# Edits to a minibinder against ribonuclease VapC

The target was the bacterial ribonuclease VapC.

Target sequence: MIVVDTSVISYFLIPGPLHDAACAAARKDEWCAPILWRSEFRNVLSIYVRHQRLPIDEARGLMRLAENLLWGREFTVRSSTVLDCISRSHRSAYDCEFVALALDLGIPLVTTDDPVVDEFPNTAVHLRAYAG

Starting binder sequence: MVFTEELERRLRRKMTKKEREILIDKIDEKYKEYLKLKEENGGNSSKTFRQYFATLFSLILSI

Predicted starting complex, target first:
């Protein structure tokens, strides 16, 4: 099992340049994420609905599909672990939630965020390197 | 109603490992079709984008 961030989920379900890497990551292992991923992915979908004319019923379907992909693998994250990650980095509290879950579960975080990989090199791996 | 309602009913339960593998294969196949259609339509267009989601949901429902 690996922790994925919202960018990895987005590249899997929505056309983009890292789609093949996201598919490879999905073939290698099952995905988990902090429950925050739902709020972030809803925000991604809102951009497509407003700016790319994604019909709202298609956005609903994508959200349901993503929820099913993460079925039984969505977690609340310890505030103490998140705050520890904040104290050691320049990443947002939101980025630190994904790192903190990976630390608490003892598994990798797969992300497309280079600063996260650079600041947490023992926990985070770039999606291209993981798929690779 | 539309493909989305049927997809929601289909996705009310946890996918099996085999269903997940088929889903990944179908999404990857549809992405490759999207790239071909995008090239044919002279780049990124809203028509090509909507075609991708419409065909993707049809394939998912066939699992």
């Amino acid at each position: 099992m690996i922790v994925v961030d919202t960018s990895v989920i987005s590249y899997f379900l929505i056309p983009g340049p890292l789609h093949d890497a996201a598919c490879a990551a999905a073939r290698k292992d099952e995905w988990c994420a902090p429950i925050l991923w739902r709020s972030e992915f809803r925000n991604v979908l809102s951009i497509y609905v407003r700016h790319q004319r994604l019909p709202i019923d298609e956005a609903r379907g994508l959200m349901r599909l993503a929820e099913n992909l993460l079925w039984g693998r969505e977690f609340t994250v310890r505030s103490s672990t998140v705050l520890d990650c904040i104290s050691r980095s320049h990443r947002s509290a939101y980025d630190c939630e994904f790192v903190a879950l990976a630390l608490d579960l003892g598994i990798p975080l797969v992300t497309t965020d280079d600063p996260v990989v650079d600041e947490f090199p023992n926990t985070a791996v770039h999606l291209r390197a993981y798929a690779g | 109603m539309v493909f989305t309602e049927e997809l929601e009913r289909r996705l009310r339960r946890k996918m099996t490992k085999k269903e997940r593998e088929i889903l990944i294969d179908k999404i990857d196949e549809k992405y490759k079709e999207y790239l071909k259609l995008k090239e044919e339509n002279g780049g990124n267009s809203s028509k090509t984008f909507r075609q991708y989601f419409a065909t993707l949901f049809s394939l998912i429902l066939s699992i």

All structures and changes in binding described here came from computation, not from experiment.

## I27V

The I27V mutant ranked about the same as the starting design, which was kept. In binder helix 2, valine rested against target F12 as isoleucine had, suggesting that this hydrophobic contact tolerated a slightly smaller side chain.

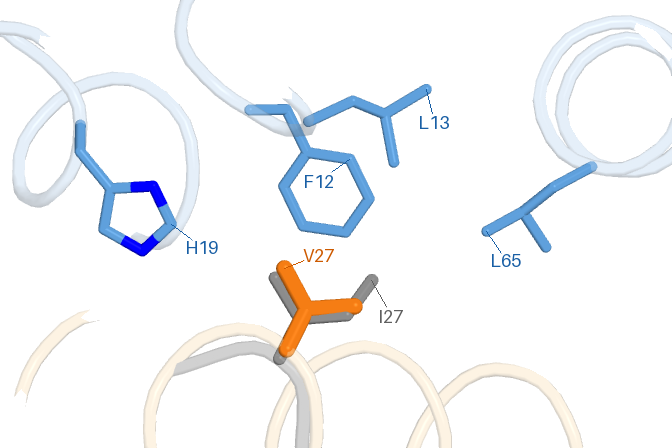
I27V beside target F12, L13, H19 and L65, with the old side chain gray, the new one orange and target residues blue. Throughout, dashed lines are the polar contacts of just the one model drawn; the text follows the consensus of the predictions, so the two can differ.

## S46L

S46L, in helix 3, left predicted binding essentially unchanged and was not kept. Serine had no stable target contact, whereas leucine reached target Q52. Elsewhere, binder L56 met target L62, while binder F49 lost target I14.

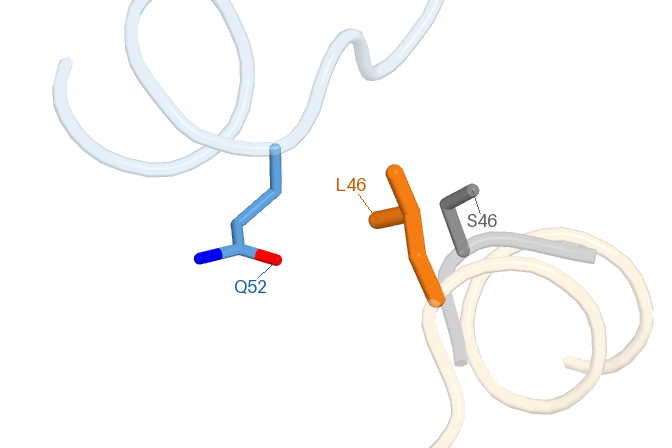
S46L beside target Q52.

## D28Y

D28Y ranked level with the starting design and was set aside. The helix 2 aspartate had formed a salt bridge with target R27 but lay near the like-charged target D20. Tyrosine packed against D20 and retained contact with target C23. Relief of repulsion may have offset the lost salt bridge.

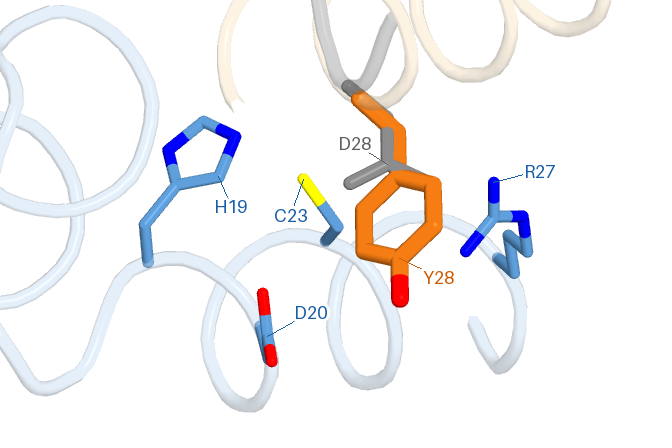
D28Y with target H19, D20, C23 and R27.

## S46K

S46K made no appreciable difference to the ranking and was dropped. Lysine only grazed target Q52, so this helix 3 position remained peripheral, as it had been with serine.

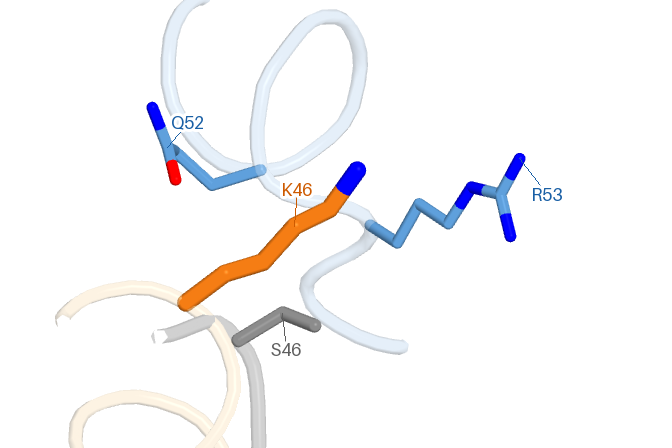
S46K near target Q52 and R53.

## Y34V

The Y34V mutant was predicted to bind worse and was discarded. Tyrosine had reached from helix 2 to target P15, whereas valine made no lasting contact. Aromatic rings pack well against proline, which may explain the decline, although binder R13 and M15 also lost backbone hydrogen bonds to target N68.

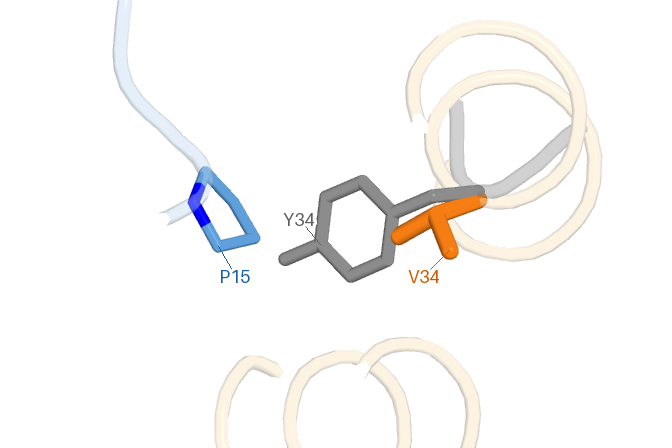
Y34V beside target P15.

## R12P

With R12P, the ranking held steady and the starting design stayed. In the loop after helix 1, arginine had only brushed target W71, while proline packed against target R64 and W71. Binder T4 and L7 gained hydrogen bonds to the target, but losses elsewhere, including binder L11 against target R64, may have cancelled any benefit.

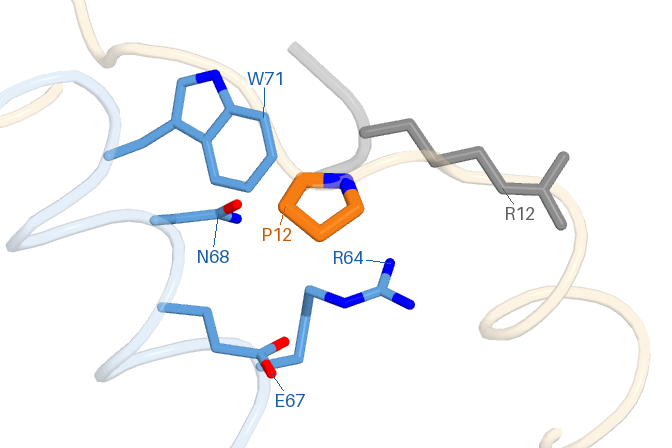
R12P with target R64, E67, N68 and W71.

## I24S

I24S ranked far worse and was rejected. The helix 2 isoleucine had nestled against target F12, A26 and R27. The mutant could not be placed reliably on the target, so its contacts were unknown. A small polar serine probably could not cover this largely nonpolar patch.

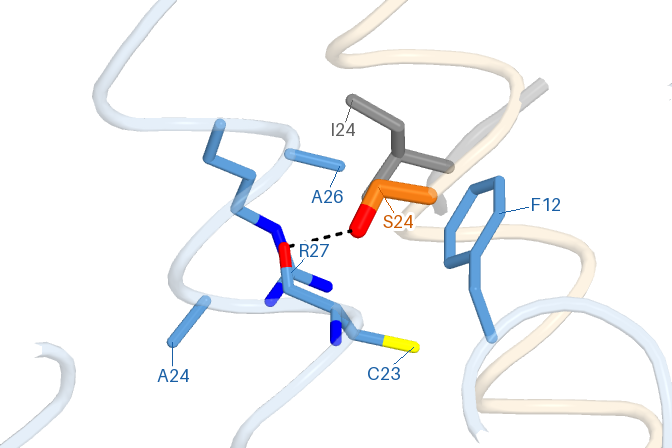
I24S with target F12, C23, A24, A26 and R27.

## K14E

K14E was predicted to bind about as well as the starting design and was not retained. This loop position stayed against target W71, and the charge reversal replaced a likely repulsion from target R73 with a salt bridge. However, binder R13 and M15 lost their backbone hydrogen bonds to target N68, possibly offsetting the gain.

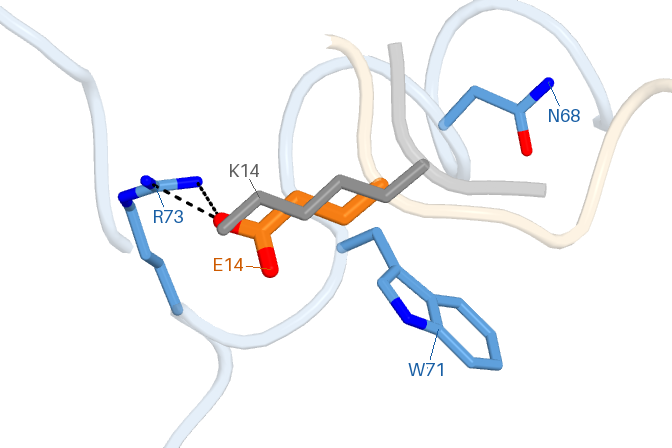
K14E near target N68, W71 and R73.

## I60M

I60M, in helix 3, ranked neither better nor worse and was dropped. Methionine preserved the hydrophobic contact with target L65 and also reached target G61, without evident benefit.

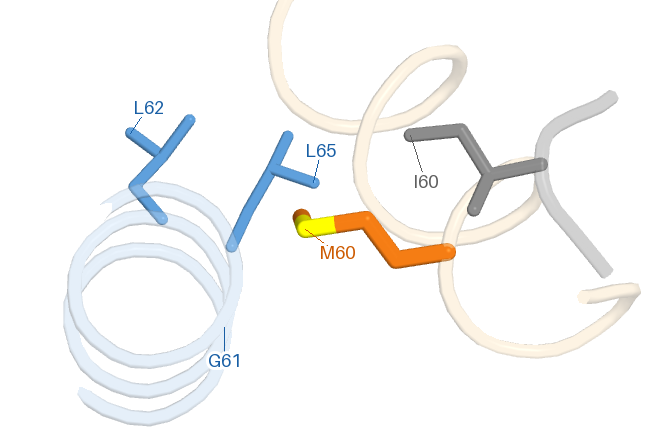
I60M with target G61, L62 and L65.

## F49L

The F49L mutant ranked better and became the best design so far. In helix 3, leucine kept phenylalanine's contacts with target P15 and Y48 but exchanged target I14 for Q52. Binder F53 now packed against target Y48, and binder A54 made a backbone hydrogen bond to target E58. The smaller hydrophobic side chain may have let the helix settle more favorably, despite the loss of backbone hydrogen bonds from binder R13 and M15 to target N68.

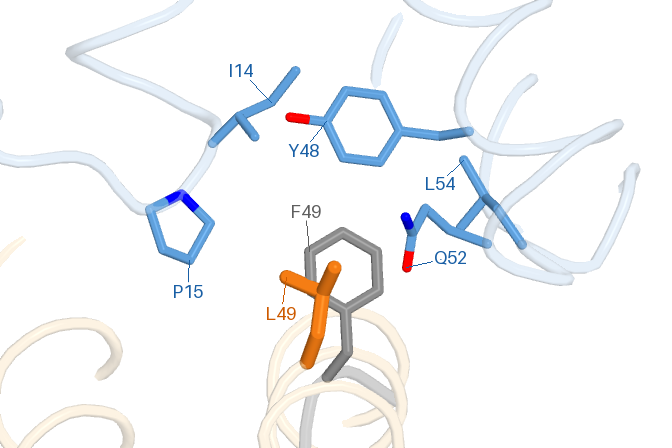
F49L among target I14, P15, Y48, Q52 and L54.

## E8D

Added to F49L, E8D gave a mutant that was predicted to bind better, and both edits were carried forward. The helix 1 glutamate had no persistent target contact, whereas aspartate formed a salt bridge with target R64. The shorter side chain presumably positioned the same charge more suitably. Binder F3 also engaged target D57 and R60, which may have contributed.

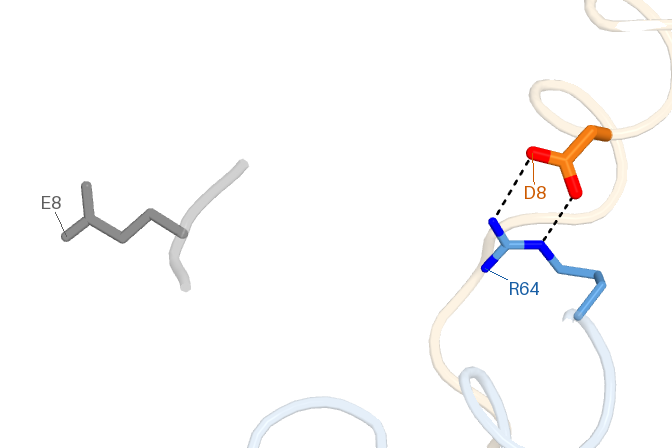
E8D beside target R64, with the old binder superimposed on the new pose.

## I24V

I24V ranked worse than the best design so far, so isoleucine stayed. Valine retained target F12, A26 and R27 and added C23, so its own contacts did not explain the decline. Together with I24S, the result suggested a need for hydrophobic bulk here. Farther away, binder F3 also let go of target D57.

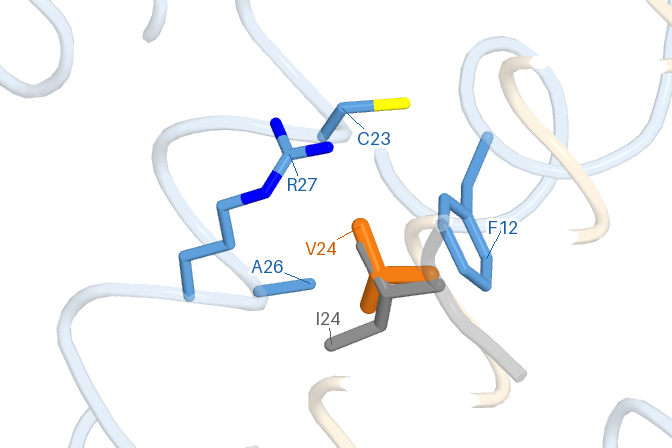
I24V with target F12, C23, A26 and R27.

## L11Y

The L11Y mutant was predicted to bind far worse and was discarded. This helix 1 position kept its backbone hydrogen bond to target N68, but its packing shifted from target R64 to N68. Backbone hydrogen bonds from binder F3 to target D57 and binder R13 to target N68 disappeared. The bulkier ring may have unsettled the binder's N-terminal segment.

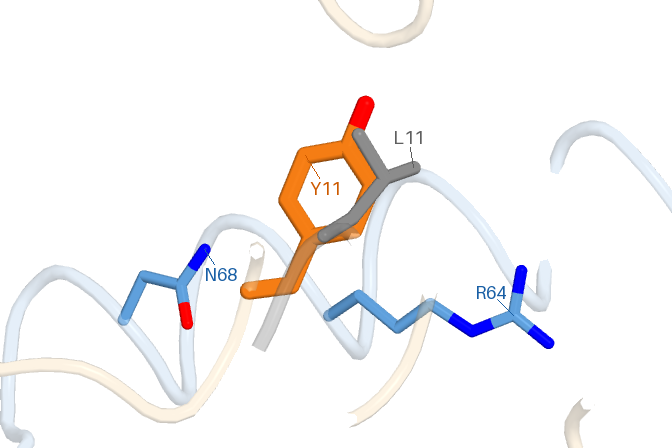
L11Y near target R64 and N68.

## I60L

I60L ranked on a par with the best design so far and was not adopted. Leucine touched target G61 and L65, as isoleucine did in this background, and added target R64. As with methionine, a similarly sized hydrophobic residue appeared to serve equally well.

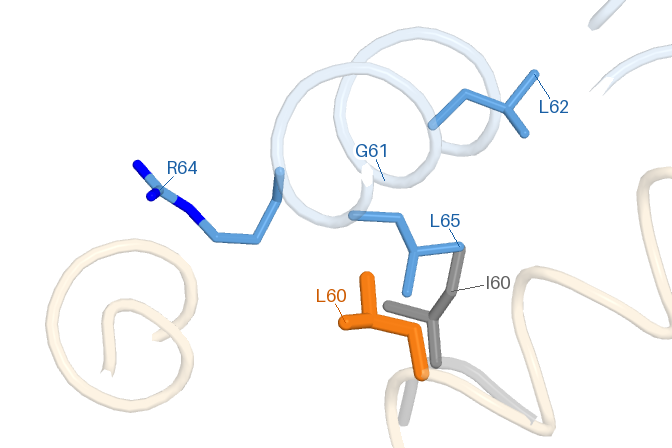
I60L with target G61, L62, R64 and L65.

## I63F

Predicted binding hardly moved with I63F, which was left out. The C-terminal isoleucine had only skimmed target L65, and phenylalanine found no stable partner, consistent with a minor role for this position.

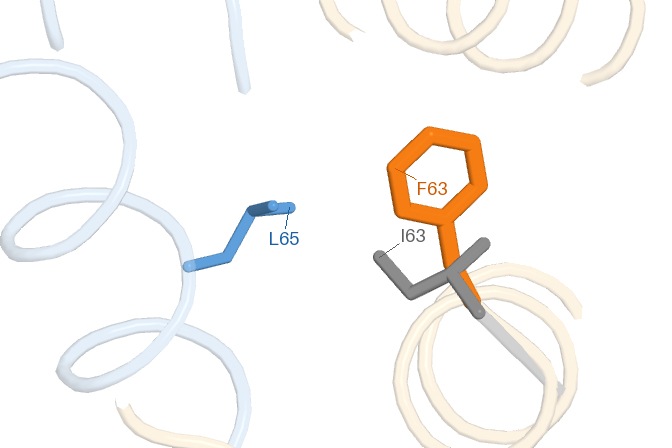
I63F near target L65.

## V2P+T48A

The V2P+T48A mutant ranked better and became the best design so far. Binder position 2, in the N-terminal loop, grazed target D57 both before and after, while position 48 in helix 3 had no sustained target contact in either form. The contacts therefore did not explain the gain. Proline can stiffen a loop and alanine favors helices, but neither edit was tested alone.

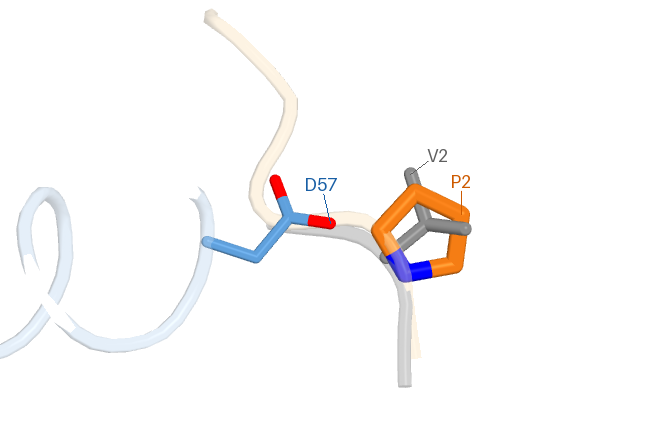
V2P beside target D57.

## R20F

R20F ranked worse and was rejected. From helix 2, arginine had hydrogen-bonded to the backbone of target A26 and D29 and formed a salt bridge with target E30. Phenylalanine packed against target F12, A26 and L69, which apparently did not compensate for those polar interactions. Binder R12 also lost its packing against target R64 and W71.

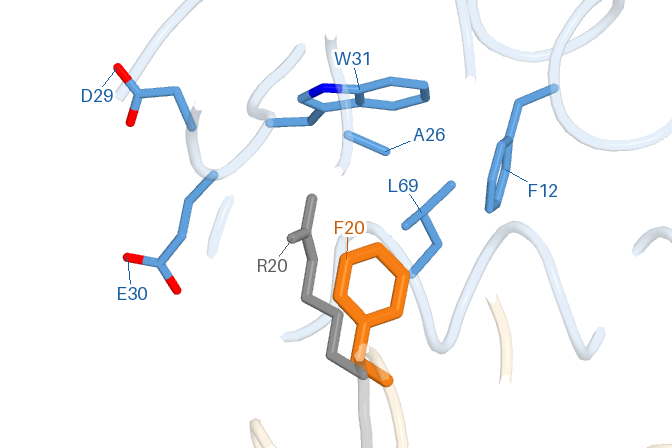
R20F among target F12, A26, D29, E30, W31 and L69.

## V2P+E8D+T48A+F49L

The best design overall carried V2P+E8D+T48A+F49L. It ranked far better than the starting design, and its interface was predicted with confidence.

Final binder sequence: MPFTEELDRRLRRKMTKKEREILIDKIDEKYKEYLKLKEENGGNSSKALRQYFATLFSLILSI

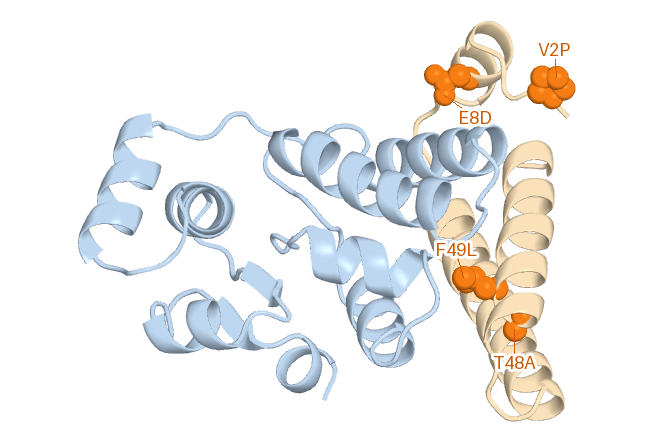
The final complex, with the target pale blue, the binder pale orange and side chains that differ from the start as orange spheres.

The predictions favored a hydrophobic face built from binder helices 2 and 3. Binder I24 and I27 covered target F12, while the tyrosines at binder positions 31, 34 and 52 gathered around target P15. Binder L49, F53, L56, F57 and I60 extended this face across target Y48, L54, G61, L62 and L65. Among the residues tried, isoleucine was preferred at binder position 24, tyrosine at 34 and leucine at 49, whereas positions 27 and 60 tolerated conservative hydrophobic swaps.

Around that face, the models favored arginine at binder position 20 for target E30 and the nearby backbone, and aspartate at 8 and leucine at 11 for target R64. Binder P2 and A48 were favored as a pair, for reasons that remained unclear.

The predictions argued against shrinking binder I24 or Y34 and against placing tyrosine at 11 or phenylalanine at 20. Larger side chains at the peripheral positions 46 and 63 brought no predicted gain, and a new contact, even a salt bridge as with K14E, did not necessarily improve the ranking.